Mutational analysis of a minibinder against a Rokubacteria transcriptional repressor

The target is a transcriptional repressor, or possibly one domain of it, from unclassified Candidatus Rokubacteria: MIALLADRGYRLTAPRRQILDVLLASGTPLSAAGIHRRLENRRINLASVYRTIWVLLGLEALRATDAIGGEKRFELADPLGAHHHHLICQDCGRIEDLEGCPLEERVLRAVNRRVRRSRRFRIVEHELRLIGACADCDGAGRRTRARRRP

The starting design is an 83-residue minibinder: MSARIETKYLIVEIEETEESIRVVLTLKKTGEILVAELPKSKIKIDEDAAVLLYEFLAENGYGDDESIAMDAMMSLFEFFKNN

Co-folded model of the target and the binder:
Amino acid sequence: MIALLADRGYRLTAPRRQILDVLLASGTPLSAAGIHRRLENRRINLASVYRTIWVLLGLEALRATDAIGGEKRFELADPLGAHHHHLICQDCGRIEDLEGCPLEERVLRAVNRRVRRSRRFRIVEHELRLIGACADCDGAGRRTRARRRP
Amino acid sequence: MSARIETKYLIVEIEETEESIRVVLTLKKTGEILVAELPKSKIKIDEDAAVLLYEFLAENGYGDDESIAMDAMMSLFEFFKNN
């Protein structure tokens, strides 16, 4: 994360470092106000939090999520790594988050290197959609699943 | 210099004049229009403008509306990036 930011010319000032530390320590996405409340240095104002969020979104180091009521939440994005992938039940349409990336980090790095060398293209994120049957659907129709063809 | 930025919750129109940056926020849900004048004399860096805009939003009852505040702030920073 820090090396990627430096490679992009991002200057890691003390306030920006503290905002990143709050995001790193959080196990859940935070709103801008949530980040601000968690800062130990109370001299860092909310505008600096918004500025840091904006810069990090532009560098694709943050991921934004809409919460209930349209409130935006933010979490650190790994360039190719830990993010919320989706399990999609093709039978009932349930969408579940898969914590962590099921792809090996070495595979993701190899793809990124190949694309960067061959295409002048910078990968900033990926989404893995894994389509199958959830526990409720798989348990109920295991032996008849072959009859459910598209 | 001017820009029009449409976000999920706002239409944001930003116009730089000789003495100020004028920010017109149209709230998509209600149609309400808010007009902020950000004096350039108080703006040395883009974070100064963001503080002024946030104070304006708070004075108009939107200080706790993070969706409105975020859309407004991101639009303002995008304007500075492109100019």

The target site includes a helical stretch bearing Leu46, Ala47, Tyr50, Arg51, Ile53, Trp54, Val55, Leu57 and Gly58. Around it lie Arg16, Ser31 to Ala33, Ala64, Gly69 to Lys72, and Phe74. All structures and outcomes here are predictions from a structural model, plausible but unverified by experiment.

Every mutation is made in the binder, and each mutant is compared with the template, the best design so far. The first template, the starting design, cannot be placed reliably on the target.

1. The mutant has lysine in place of Glu59, proline in place of Glu66, valine in place of Phe77 and leucine in place of Phe80. Of the two, template and mutant, the better predicted binder is the template. Neither docks convincingly, so contacts cannot explain the difference.

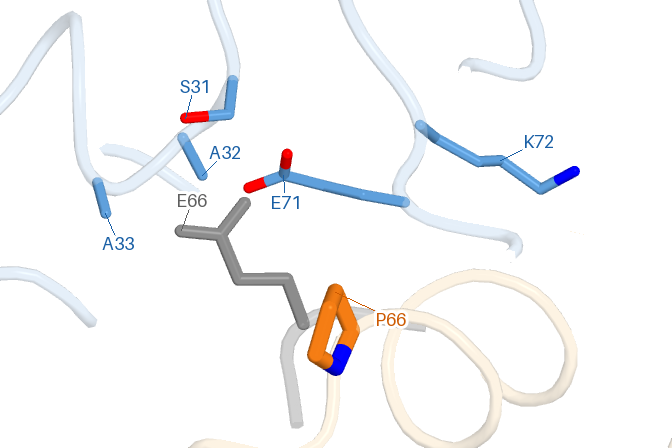
Proline (orange, new) in place of binder Glu66 (gray, old), with target Ser31, Ala32, Ala33, Glu71 and Lys72 (blue). In every panel, a dashed line is a polar contact in that particular model; the text follows the consensus of the predictions, so the two can differ.

2. With methionine in place of Ala50, leucine in place of Met74, valine in place of Phe77 and isoleucine in place of Glu78, the model estimates that binding is diminished. This set of nonpolar replacements still yields no dependable pose to interpret, and the template stays.

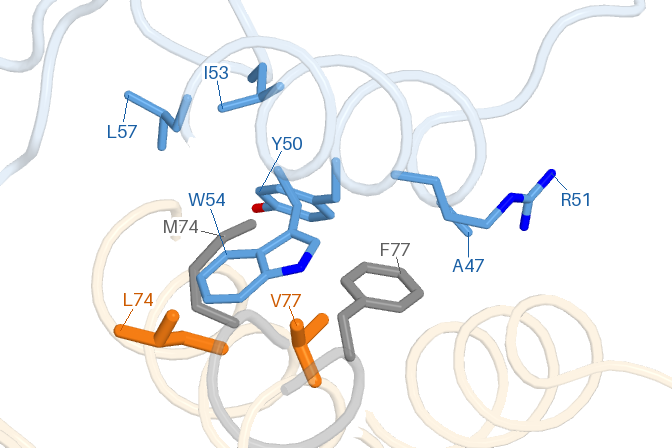
Leucine and valine in place of binder Met74 and Phe77, with target Tyr50, Ile53, Trp54 and Leu57.

3. Given proline in place of Val51, the binder is predicted to hold the target more tightly. It now takes a defined position, with Pro51, in its first helix, resting against target Arg51. Proline restricts the backbone and may help settle this helix, though there is no earlier pose for comparison. The mutant becomes the template.

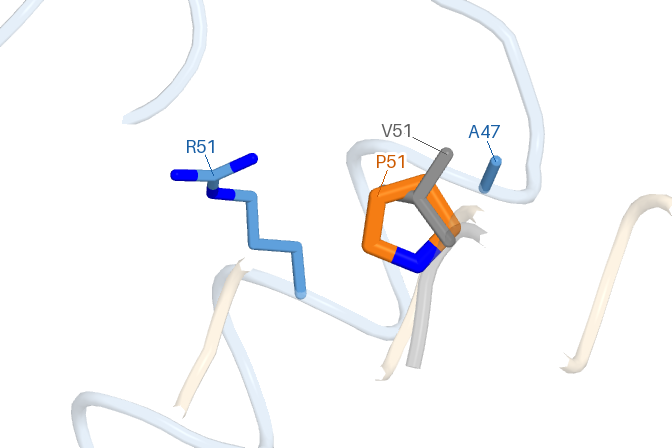
Proline in place of binder Val51, with the old binder laid onto the new pose beside target Ala47 and Arg51.

4. Swapped into the template, proline in place of Lys8, lysine in place of Ser20, glutamate in place of Asp46 and leucine in place of Phe77 impair modelled binding. The pose becomes uncertain again. In the template, Phe77 lies against target Trp54, Leu57 and Gly58, while the other three residues make little or no contact. Loss of that ring is a plausible cause, but is not isolated.

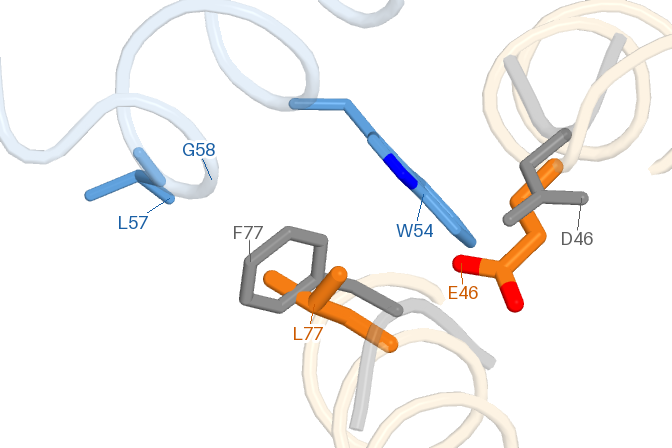
Leucine and glutamate in place of binder Phe77 and Asp46, with target Trp54, Leu57 and Gly58.

5. With tyrosine in place of Lys8, predicted affinity is greatly improved. The lysine, in a binder loop, only grazes target Gly69 and Gly70, whereas tyrosine packs against both. Glycines leave the backbone exposed, which probably suits a flat ring. Elsewhere, binder Ala49 gains contact with target Trp54 and binder Glu66 with target Ala33, while binder Met74 shifts from target Leu57 to Lys72. Tyr8 is carried forward.

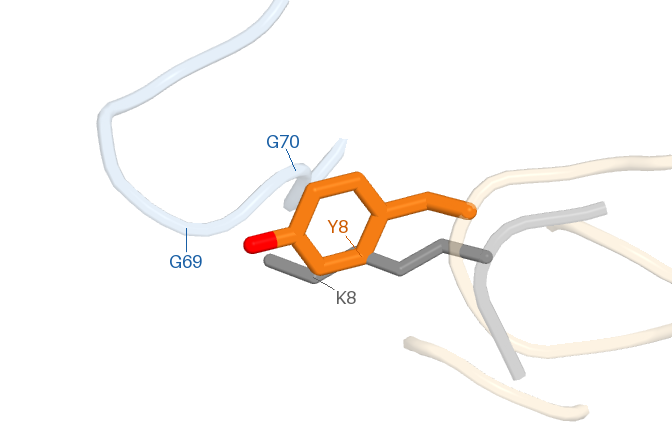
Tyrosine in place of binder Lys8, with target Gly69 and Gly70.

6. The mutant with glutamate in place of Pro51 is expected to bind far less tightly than the template. Despite their opposite charges, Glu51 forms no salt bridge with target Arg51. It gives up the packing there and merely brushes target Asn45 and Ala47. Binder Tyr8 and Tyr9 also lose their hold on the target glycines, suggesting that the disturbance spreads across the interface.

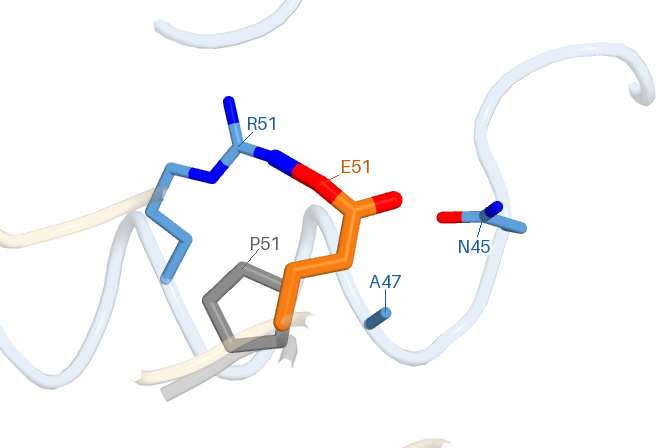
Glutamate in place of binder Pro51, with target Asn45, Ala47 and Arg51.

7. Between the template and a mutant with methionine in place of Glu66, the better computed binder is the template, by far. Glu66, in the binder's second helix, hydrogen-bonds to the backbone of target Ala32 and Ala33. Methionine touches target Ala33 and Leu46 but loses those bonds, which appear to be worth more than relief from the like charge of nearby target Glu71.

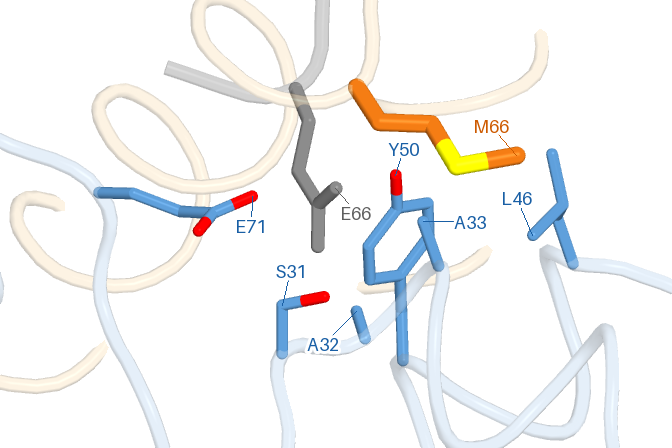
Methionine in place of binder Glu66, with target Ala32, Ala33, Leu46 and Glu71.

8. For glutamate in place of Tyr8, asparagine in place of Tyr9, valine in place of Pro51 and proline in place of Glu66, the model estimates sharply diminished binding. No reliable pose remains. The mutations remove the ring lying on the target glycines and replace residues that hydrogen-bond to target Gly69, Ala32 and Ala33, so several losses may contribute.

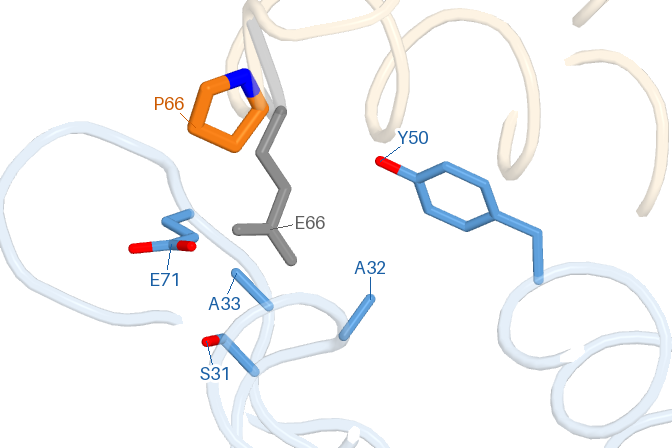
Proline in place of binder Glu66, with target Ser31, Ala32, Ala33, Tyr50 and Glu71.

9. With tyrosine in place of Phe77, the binder is predicted to grip less tightly. The ring still meets target Trp54, Leu57 and Gly58, and adds a hydrogen bond to the Gly58 backbone. However, binder Met73 loses target Trp54, and binder Met74 trades target Lys72 for Leu57. Accommodating the hydroxyl may cost more along the second helix than the new bond returns.

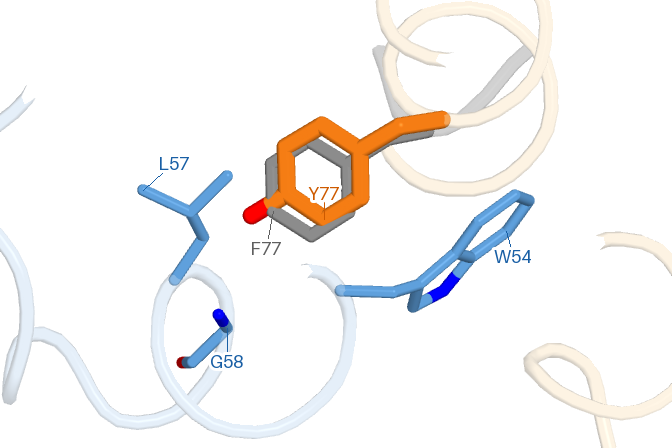
Tyrosine in place of binder Phe77, with target Trp54, Leu57 and Gly58.

10. Introduced together, methionine in place of Pro51, phenylalanine in place of Tyr54, aspartate in place of Phe77 and methionine in place of Phe80 severely impair predicted binding. The mutant has no settled position. In the template, Tyr54 covers target Leu46, Ala47 and Tyr50, and both phenylalanines touch target Trp54. A charge at position 77 probably suits that nonpolar surface poorly, but no single mutation can be blamed.

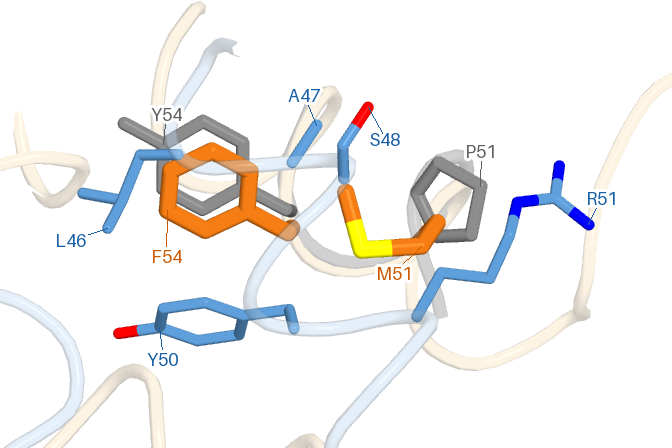
Phenylalanine and methionine in place of binder Tyr54 and Pro51, laid onto the template's pose beside target Leu46, Ala47, Tyr50 and Arg51.

11. With methionine in place of Phe77, computed affinity is reduced. Methionine keeps contact with target Trp54 and Leu57 but not Gly58, and a new contact between binder Met73 and target Ile53 does not compensate. A flexible chain seems to cover this patch less well than the phenyl ring.

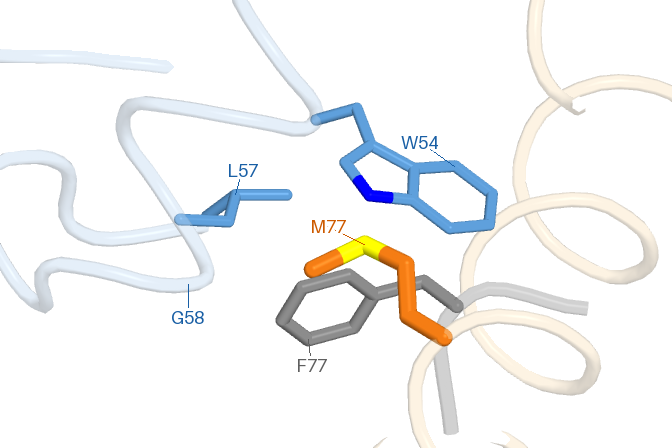
Methionine in place of binder Phe77, with target Trp54, Leu57 and Gly58.

12. A mutant with glycine in place of Asp46, valine in place of Pro51, phenylalanine in place of Met73 and tyrosine in place of Phe77 is expected to bind less tightly than the template. Phe73 additionally reaches target Ile53, and Tyr77 hydrogen-bonds to the backbone of target Leu57 and Gly58. Yet binder Ala49 and Ala69 lose target Trp54 and Tyr50, respectively. The larger side chains may hold these small residues away from the surface.

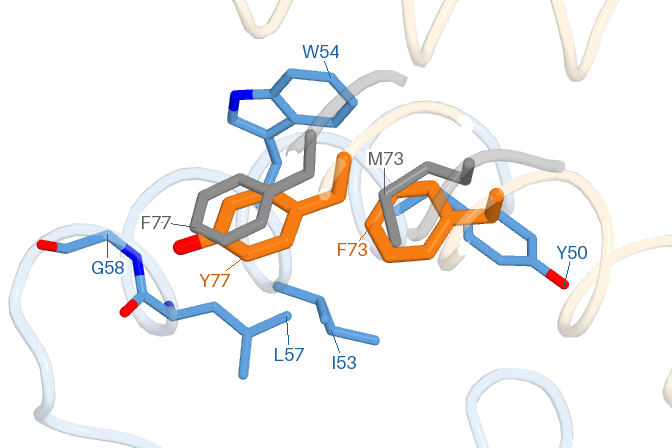
Tyrosine and phenylalanine in place of binder Phe77 and Met73, with target Tyr50, Ile53, Trp54, Leu57 and Gly58.

13. The mutant has histidine in place of Tyr9, valine in place of Pro51, glycine in place of Ser67 and isoleucine in place of Met73. Of the two, template and mutant, the better predicted binder is the mutant. Val51 retains contact with target Arg51, so proline is dispensable here, and Ile73 retains target Tyr50 and Trp54. His9 loses the hydrogen bond to target Gly69, Gly67 drops a faint contact with target Glu71, and binder Asp46 takes over from Ala49 against target Trp54. These contacts do not clearly explain the gain. All four mutations enter the template.

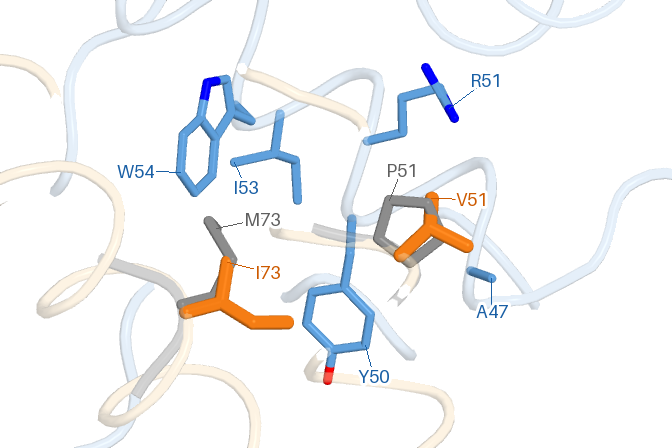
Isoleucine and valine in place of binder Met73 and Pro51, with target Ala47, Tyr50, Arg51 and Trp54.

14. The model estimates that glycine in place of Ala69 greatly diminishes binding. The alanine's methyl group sits against target Tyr50, and without it the binder cannot be placed with confidence. Glycine may both leave a gap and loosen the second helix.

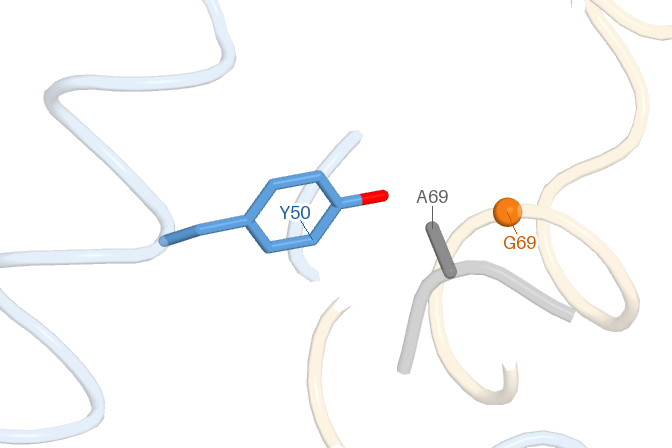
Glycine in place of binder Ala69, with target Tyr50.

15. Given threonine in place of Val24, proline in place of Lys44, isoleucine in place of Leu53 and histidine in place of Phe77, the binder is predicted to bind more tightly. His77 keeps a ring against target Trp54 and Leu57 and adds hydrogen bonds to the backbone of target Trp54 and Gly58. Being smaller than tyrosine, it may form such bonds with less crowding. Binder Ala49, Val51 and Met74 gain target Trp54, Ala47 and Leu57, respectively, while binder Met70 loses target Lys72. The other three mutated residues stay off the target but could adjust the fold, so the credit cannot be assigned. All four mutations are kept.

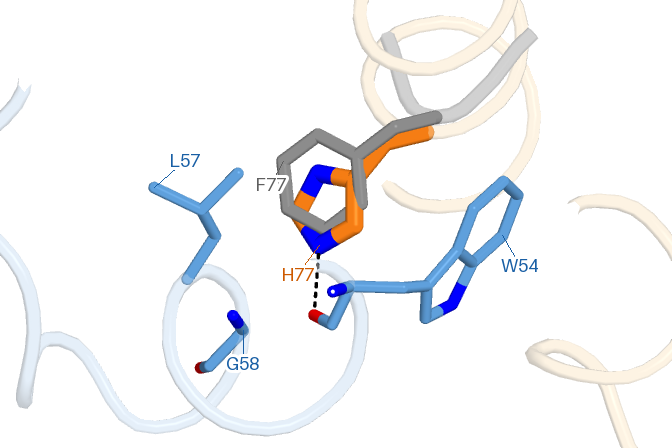
Histidine in place of binder Phe77, with target Trp54, Leu57 and Gly58.

16. Swapped into the template, phenylalanine in place of Glu47, lysine in place of Val51, proline in place of Glu66 and isoleucine in place of Leu76 severely impair modelled binding. No trustworthy pose survives. Likely contributors are the loss of Glu47's salt bridge to target Arg16, the loss of Glu66's hydrogen bonds, and a new positive charge near target Arg51. Leu76's packing against target Trp54 may suffer too.

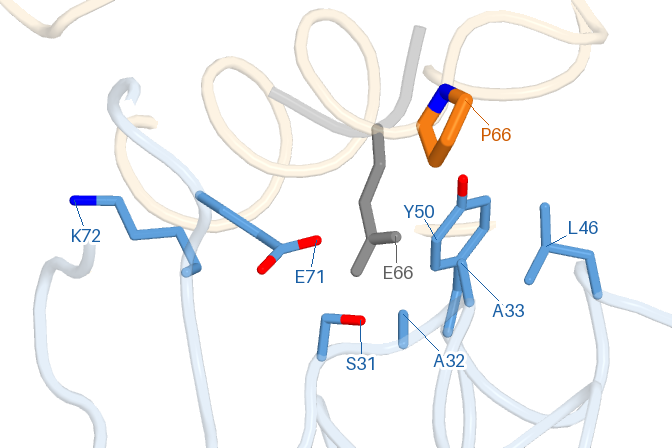
Proline in place of binder Glu66, with target Ser31, Ala32, Ala33 and Glu71.

The best design overall is mutant 15, which has a confidently modelled interface and is predicted to bind far better than the starting design: MSARIETYHLIVEIEETEESIRVTLTLKKTGEILVAELPKSKIPIDEDAAVLIYEFLAENGYGDDEGIAMDAIMSLHEFFKNN

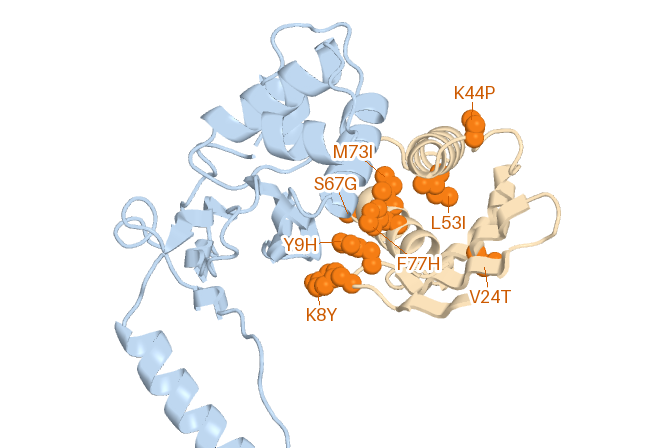
The final complex, with the target pale blue, the binder pale orange and side chains that differ from the start as orange spheres.

The predictions favor a binder whose two helices cover target Tyr50 and Trp54 with mostly nonpolar side chains. Binder Tyr54, Ala69, Met70 and Ile73 meet the former, while Ala49, Ala50, Ile73, Leu76, His77 and Phe80 gather around the latter. Binder position 77 does best with a compact ring, phenylalanine or histidine, the latter tested only alongside other mutations. Position 8 favors tyrosine over the target glycines, and position 51 accepts proline or valine against target Arg51.

Acidic binder residues supply polar anchors. Glu66 hydrogen-bonds to the backbone of target Ala32 and Ala33, and Glu47 and Asp48 pair with target Arg16 and Arg51, although neither salt bridge is tested alone. The predictions disfavor glutamate at binder position 51, methionine at 66, glycine at 69, and tyrosine or methionine at 77, even where the change brings a new contact.